Q: The target is a bacterial YbaK/aminoacyl-tRNA synthetase-associated domain-containing protein.

Its sequence is: MTAPDSTAPESSGSAATRPRATPADLFARLRSLGVAVTTHEHEAVFTVEESRHLRGLLPGWHSKNLFLRNKKGQEWLVVCEEERRVDLKALGELLGAGRLSFGSPDRLMAALGVTPGSVTPFSIINDDARRVTIVLDSEMMRHGTLHFHPLVNTMTTAIEPAGLLGFIASCGHDPHIVDLDPVTLPAEPATLTPPAEDAPAGG

The starting minibinder is: QTFFDIFVEMMEDLADRFEDADDEDAMEEVEEDFENLLEYYEALREELGDDPEMLEELQELVNEFFEEFERR

Predicted starting complex, target first:
Amino acid sequence: MTAPDSTAPESSGSAATRPRATPADLFARLRSLGVAVTTHEHEAVFTVEESRHLRGLLPGWHSKNLFLRNKKGQEWLVVCEEERRVDLKALGELLGAGRLSFGSPDRLMAALGVTPGSVTPFSIINDDARRVTIVLDSEMMRHGTLHFHPLVNTMTTAIEPAGLLGFIASCGHDPHIVDLDPVTLPAEPATLTPPAEDAPAGG
Amino acid sequence: QTFFDIFVEMMEDLADRFEDADDEDAMEEVEEDFENLLEYYEALREELGDDPEMLEELQELVNEFFEEFERR
Repeated sequence: MTAPDSTAPESSGSAATRPRATPADLFARLRSLGVAVTTHEHEAVFTVEESRHLRGLLPGWHSKNLFLRNKKGQEWLVVCEEERRVDLKALGELLGAGRLSFGSPDRLMAALGVTPGSVTPFSIINDDARRVTIVLDSEMMRHGTLHFHPLVNTMTTAIEPAGLLGFIASCGHDPHIVDLDPVTLPAEPATLTPPAEDAPAGG
Repeated sequence: QTFFDIFVEMMEDLADRFEDADDEDAMEEVEEDFENLLEYYEALREELGDDPEMLEELQELVNEFFEEFERR
């Protein structure tokens, strides 16, 4: 079996499934497309506070990436604004998918070759069968710089929306750019309902 | 994106689905999603390694979820 780092394979010695793409493979693809990116190395980010610190160092749009499936086994990667609270029931109706649930870590690895901490639209480079439907939050198109993990959670890659769309197309996907506002849960108001000031005149 | 944000969303979705479940099929889906939540929990613990502050924060999130789940 020829290793994927061979520079000039005239014929593949095997029809075996390709190894999962590495960040180097991803960056080579982006370079071949003429897509300019900047990548920053950091420690893995797990919490909101850690993410907020990273966002202070990396201005622009930051995402949350939901790997979802329905009972029929159809799979979606939904890329949305980091703070957006998506109503999965409403989203399932919007997409015509029925009831959506999160895909398991094993299903995620099989489909996209990443762990739960590293989910990213870049992972569609691993979806050779084109089984995953990618859905993009239309809000992201209004920003000049988008930040995503490049298949590992110790790096963050900055890319422009047009570059991301070109990359997705090069992987054989046709992304669904969707307005997610109608399927967004309202912010939790409990912390914003303090005792009203009791004004005798009209409070 | 943070792994904790995804985990919190999974917990919130599960709680909502449990509240709405009114037949055996819906409860089976809740049970499947709960098992999946445990798989994500294990994956998160592996990624956190021996970071005691982050493991404590994870434990607090899980405790909060079980308290809310029990209330329902």

A: Every structure and effect on binding discussed here is a computed prediction, not a measurement.

Q: What does T2S/F4L/R17V do? Binder T2 and F4 rest against target F46 and T47, while binder R17 hydrogen-bonds to the target's L100 backbone, beside the like-charged R99.

A: The variant ranks about level with the starting design, which stays. S2 gains a hydrogen bond to the target's F46 backbone, but position 4 loses its own. V17 removes the charge repulsion along with the bond to L100. These gains and losses may cancel.

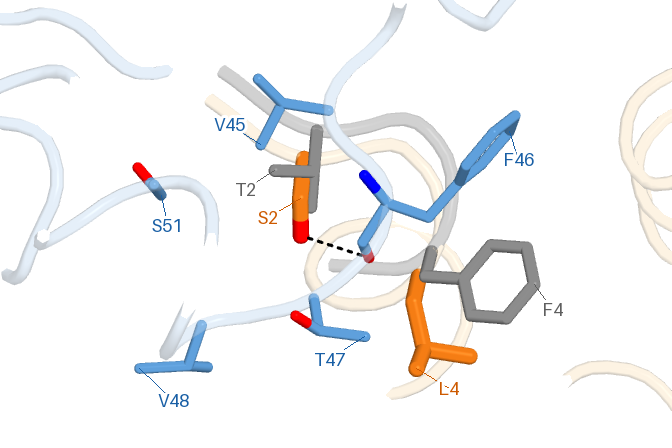
T2S and F4L beside target V45, F46 and T47, with old side chains gray, new ones orange and target residues blue. Only one of the repeated predictions is pictured each time, with dashes for its possible hydrogen bonds; only those that persist from model to model count as bonds in the text.

Q: And D13S/E57V? D13, in the binder's first helix, lies against target L88, and E57, in the third, grazes target T47.

A: The prediction hardly moves, so neither is kept. S13 only brushes L88, and V57 remains marginal at T47. Neither side chain seems to add much buried surface.

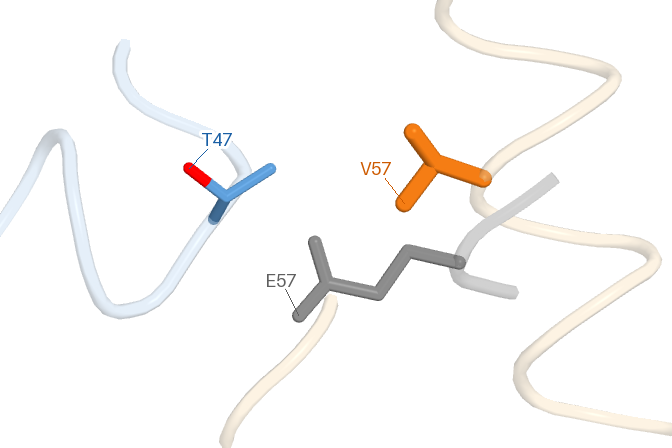
E57V beside target T47.

Q: How about F3L/D13F/L48V? Binder F3 meets target P116 and G117, D13 meets target L88, and L48, in the second helix, meets target F46.

A: This ranks better and becomes the best design so far, with all three mutations carried forward. F13 reaches across target L88, S101 and F102, whereas L3 keeps only P116 and V48 scarcely reaches F46. Replacing a carboxylate with an aromatic ring on a hydrophobic patch is a plausible gain, though the variant doesn't isolate it.

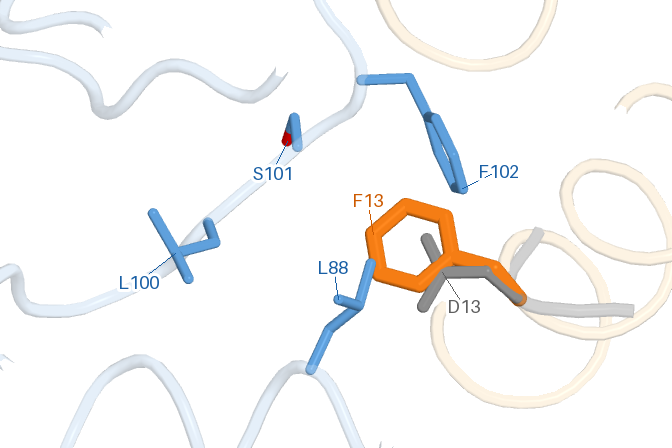
D13F among target L88, S101 and F102.

Q: What happens with Q1Y/F13L/E29R? Binder Q1 touches target K64, F13 covers that patch, and E29 forms a salt bridge with target K71.

A: It comes out behind the best design so far. Y1 keeps K64 and adds a backbone hydrogen bond to target E82, but L13 retains only F102, and R29 faces the target's positive K71 and R99. Thinner packing and charge repulsion could both contribute.

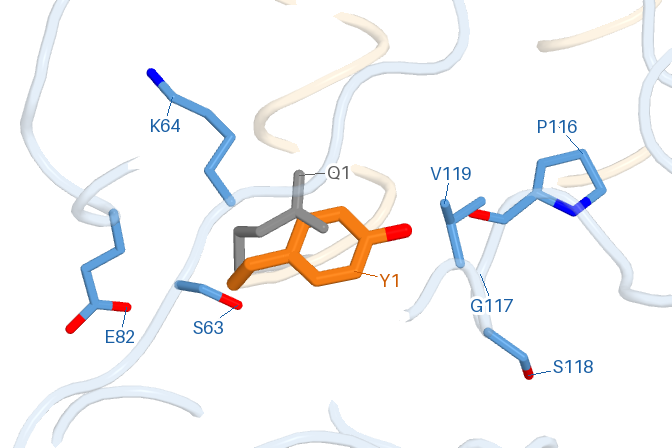
Q1Y near target S63, K64 and E82.

Q: What about E9K/M10K/D33N? Binder E9 pairs with target K64, M10 sits against target F102, and D33 hydrogen-bonds to target S101.

A: The variant ranks far worse, and the binder cannot be placed reliably, so its new contacts are unknown. Judging from the earlier pose, K9 would face another lysine and K10 would bring charge to a hydrophobic contact, while N33 might accept the serine's hydrogen bond less well.

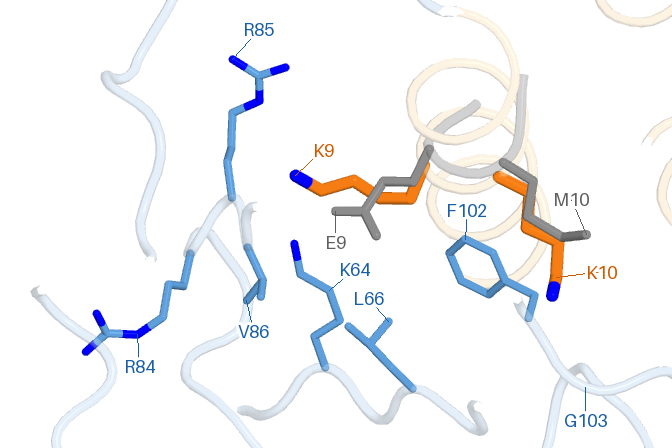
E9K and M10K laid onto the earlier design's pose, near target K64, R85 and F102.

Q: How does L3H/L61W fare? Binder L3 contacts target P116, and L61, in the third helix, just reaches target L192.

A: The pair is computed to be unfavorable. H3 touches target P116 and G117, and W61 finds target P194. The contacts don't explain the decline, although a polar histidine may suit the proline surface less well than leucine.

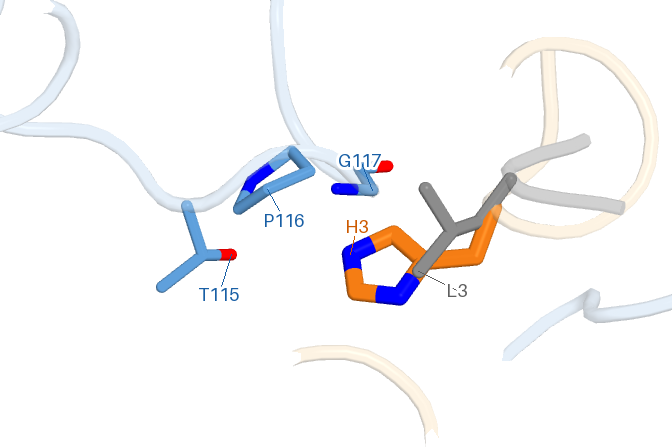
L3H beside target T115, P116 and G117.

Q: And Q1N/L61M, changing the glutamine against target K64 and that same leucine near target L192?

A: The ranking is essentially unchanged, and the mutations are left behind. N1 still touches K64 and makes a backbone hydrogen bond with target S63, while M61 has no lasting contact. Both positions appear to tolerate conservative changes.

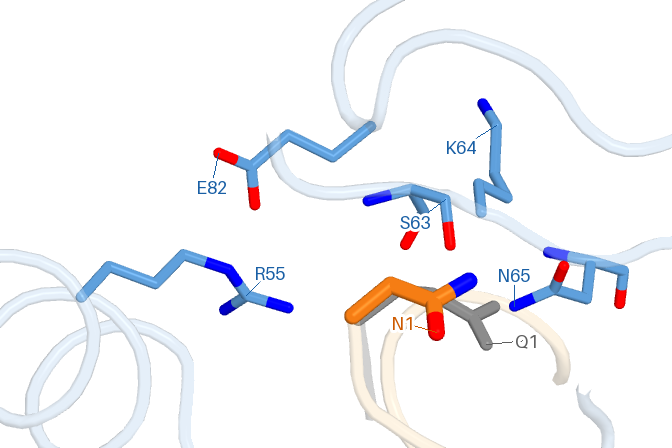
Q1N near target S63, K64 and N65.

Q: What comes of F4L/R17V/Y40Q? Binder F4 now only skims target F46, and R17 still bonds to the target's L100 backbone. Y40, in the second helix, lies along target S104, P105 and P116 and hydrogen-bonds to the G103 backbone.

A: This is expected to reduce affinity sharply, and no dependable pose emerges. F4L and R17V were tolerated earlier alongside T2S, so suspicion falls on Y40Q, which removes a broad ring from between two prolines. The background differs, however, so that remains an inference.

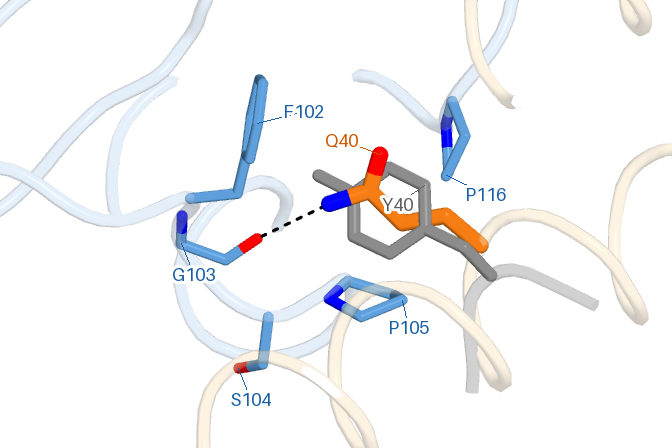
Y40Q with target G103, S104, P105 and P116.

Q: What about M10L/R17D? Binder M10 touches target F102, and R17 sits close to the positive target R99.

A: It ranks worse, even though L10 keeps F102 and D17 forms a salt bridge with R99. The hydrogen bond to target L100 disappears, as does the one between binder D33 and target S101. The new charge pair may not repay those losses.

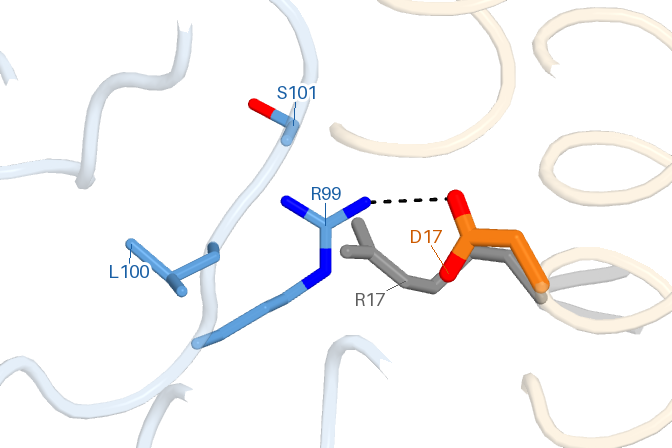
R17D beside target R99, L100 and S101.

Q: And E29D/L61M? Binder E29 pairs with target K71, and L61 is at the fringe of target L192.

A: The result is about even, so the best design so far stands. D29 bridges to both K71 and R99 on the target, and M61 again has no steady partner. A shorter acid seems sufficient here.

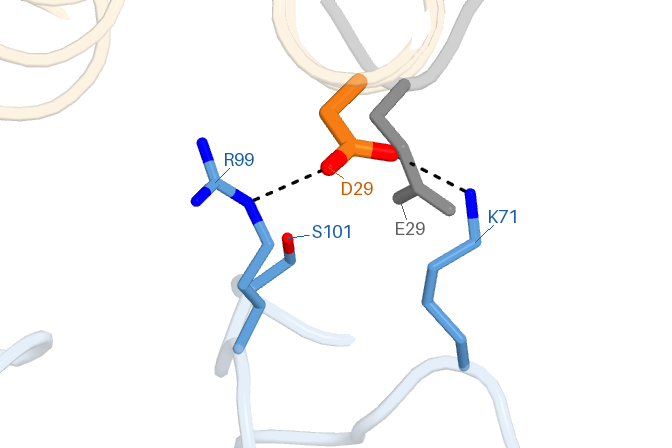
E29D near target K71 and R99.

Q: How does F13I/Y40L/L61V do? Binder F13 spans target L88, S101 and F102, Y40 lines the target's G103 to P105 stretch and P116, and L61 grazes target L192.

A: It falls far behind in the prediction. I13 loses S101, L40 holds only P116, and V61 makes no stable contact. Salt bridges appear from binder D25 and E32 to target K71 and R69, but they apparently cannot replace two aromatic rings and the bond to G103.

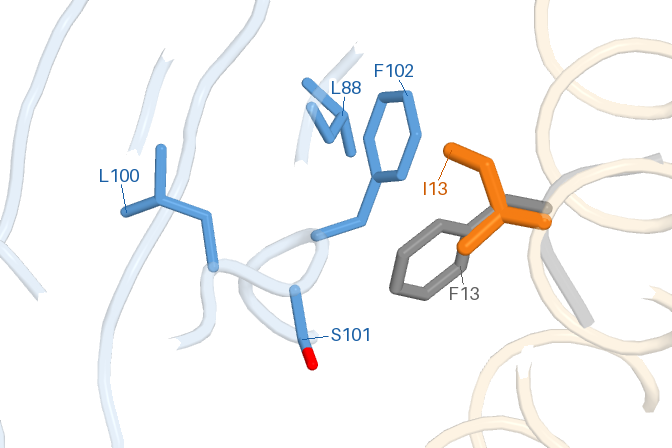
F13I among target L88, S101 and F102.

Q: What does Q1Y/F4D/F13V give? Binder Q1 lies against target K64, F4 lightly meets target F46, and F13 occupies its patch around target L88.

A: The combination is computed to be strongly unfavorable. Y1 shifts to target S63, D4 hydrogen-bonds to the backbone of target F46 and V48, and V13 keeps L88 and F102 but loses S101. The smaller residue at 13 is a likely cost, and partly burying an aspartate could be another.

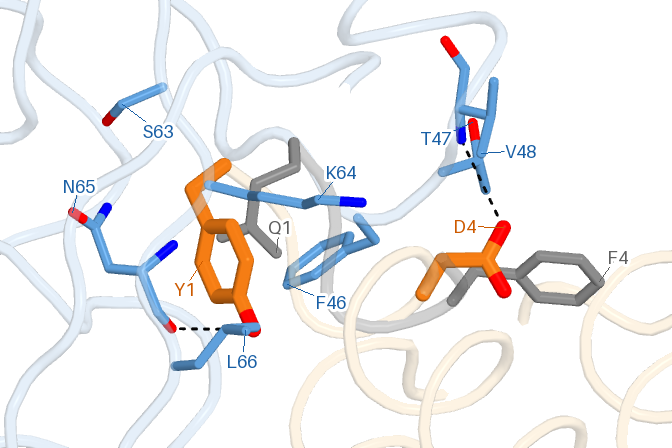
Q1Y and F4D near target F46, T47, V48 and S63.

Q: And E29W/N36S/F65I? Binder E29 has its bridge to target K71, N36 bonds to the target's F102 backbone and touches S104, and F65 rests on target L192.

A: A large drop in affinity is predicted. W29 leans on target R99 but cannot form a salt bridge, S36 only skims target R69 and F102, and I65 loses steady contact. Serine may be too short to reach the backbone, but with three interactions lost together, the blame can't be divided.

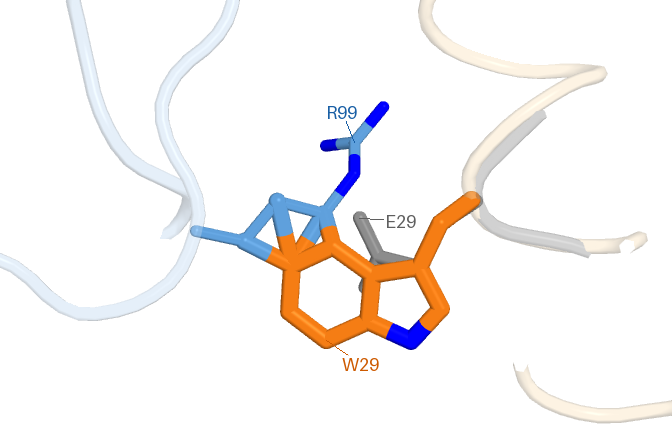
E29W beside target R99, with the old binder laid onto the new pose.

Q: What about Y40N/E57Q? Binder Y40 has its bond to target G103 and its contacts with S104, P105 and P116, while E57 has no regular partner.

A: This ranks worse. N40 touches only P105, and Q57 stays off the target. Binder L3 leaves P116 for target F46 and a backbone hydrogen bond with V45, while binder F13 loses target S101. Reduced packing may matter, but the contacts don't settle which mutation is responsible.

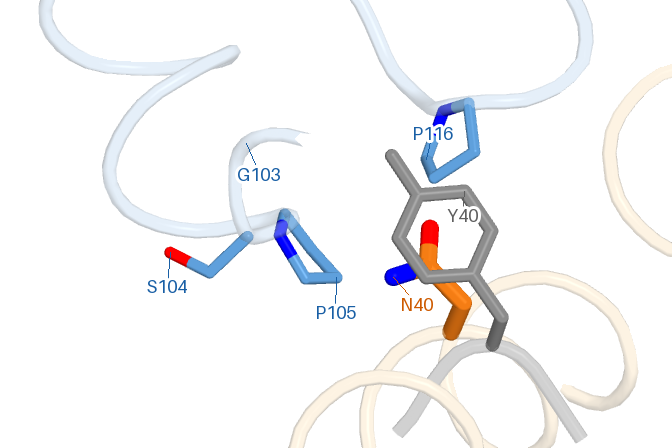
Y40N with target G103, S104, P105 and P116.

Q: How does D33T/E47V/E57W turn out? Binder D33 bonds to target S101, E47 lies against target F46, and E57 is free of the target.

A: It comes out behind in the prediction. T33 makes no lasting contact, V47 keeps F46, and W57 reaches target P194. Losing the S101 bond is a plausible cause, and the same loss accompanied the decline with M10L/R17D.

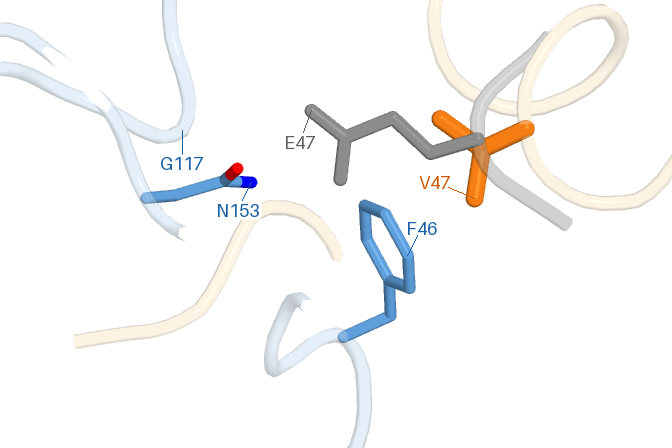
E47V near target F46, G117 and N153.

Q: And E29R/Y40R, replacing the acid paired with target K71 and the tyrosine by target P105 and P116?

A: The variant ranks far worse, with no trustworthy placement. In the earlier pose, R29 would confront the target's K71 and R99, and R40 would put a flexible, charged chain against the prolines. Either could destabilize the interface.

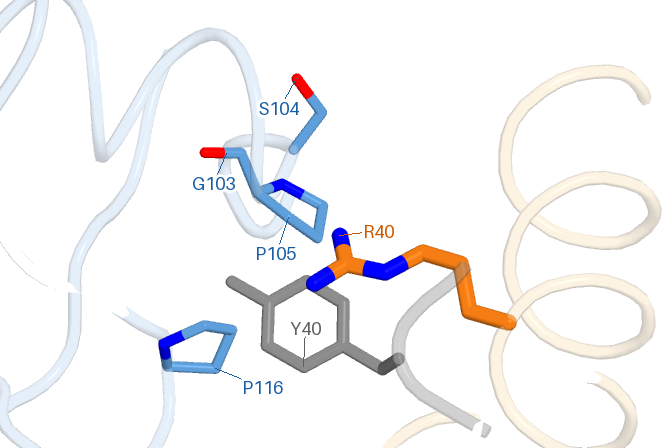
Y40R laid onto the earlier design's pose, near target G103, P105 and P116.

Q: What does E39D/Y40F/F65L do? Binder E39 touches target P105 near the like-charged D106, Y40 bonds to the target's G103 backbone, and F65 contacts target L192.

A: It is expected to reduce affinity. D39 keeps P105 and avoids D106, F40 retains both prolines but loses S104 and the G103 bond, and L65 comes away from L192. The missing hydroxyl may count, as may the lost third-helix contact.

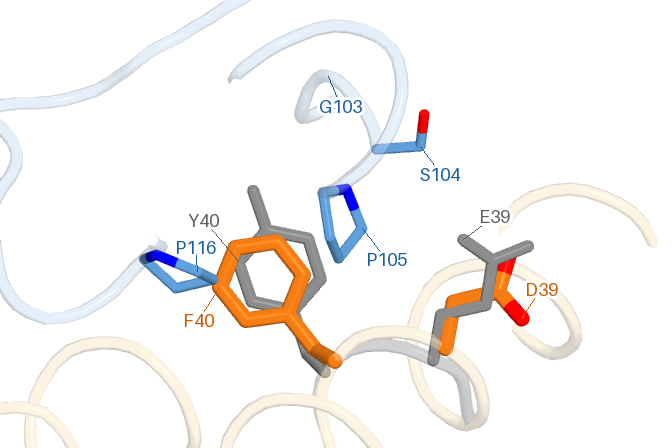
Y40F and E39D near target G103, P105 and P116.

Q: What about T2S/Y40N? Binder T2, in the opening loop, touches target V45 and F46, and Y40 meets target G103, S104, P105 and P116.

A: This comes out ahead in the prediction, and both mutations are kept. S2 adds target T47 and a hydrogen bond to the F46 backbone. N40 again touches only P105, and binder L3 again leaves P116, now lying against target V45 and F46 with a backbone bond to V45.

Y40N ranked worse with E57Q, and T2S brought no gain with F4L/R17V, so the benefit seems to depend on the combination. Perhaps the smaller residue at 40 lets the binder's N-terminus shift, and serine helps secure it there.

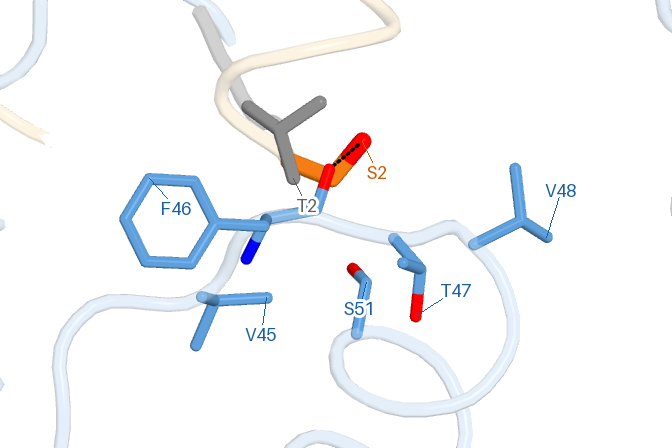
T2S beside target V45, F46 and T47.

Q: Which design is best overall?

A: The one carrying T2S/F3L/D13F/Y40N/L48V. It ranks better than the start, and its interface is predicted with confidence.

Its sequence is: QSLFDIFVEMMEFLADRFEDADDEDAMEEVEEDFENLLENYEALREEVGDDPEMLEELQELVNEFFEEFERR

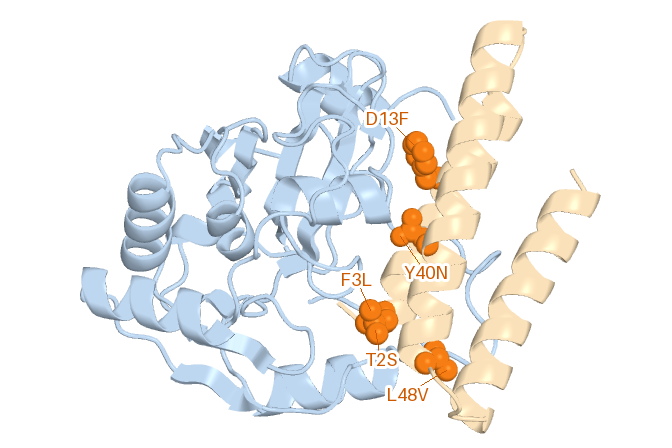
The final complex, with the target pale blue, the binder pale orange and side chains that differ from the start as orange spheres.

Q: What does this target want from a binder?

A: The predictions favor two hydrophobic contact areas supported by hydrogen bonds, though every variant changed several positions, so individual roles are inferred. At target V45 to T47, they favor a small hydroxyl side chain at binder position 2 and hydrophobic residues at 3 and 4, all bonding to the target backbone, with binder L44, E47, V48 and M54 gathered around F46. At target L88 and F102, they favor an aromatic ring at binder position 13, with M10 alongside.

Around these, the favored binder has acids at 9 and 29 facing target K64 and the K71/R99 pair, R17 and D33 bonding to target S101, and N36 reaching the target's F102 backbone. Position 40 depends on context: tyrosine is preferred in every comparison except when asparagine comes with S2.

The changes to avoid are those found in lower-ranking variants: positive charge at 9, 10 or 29, aliphatic replacements for F13, other substitutions at 40, and loss of the hydrogen bonds at 33 and 36. New salt bridges or tryptophan contacts at the edge are not predicted to make up for such losses.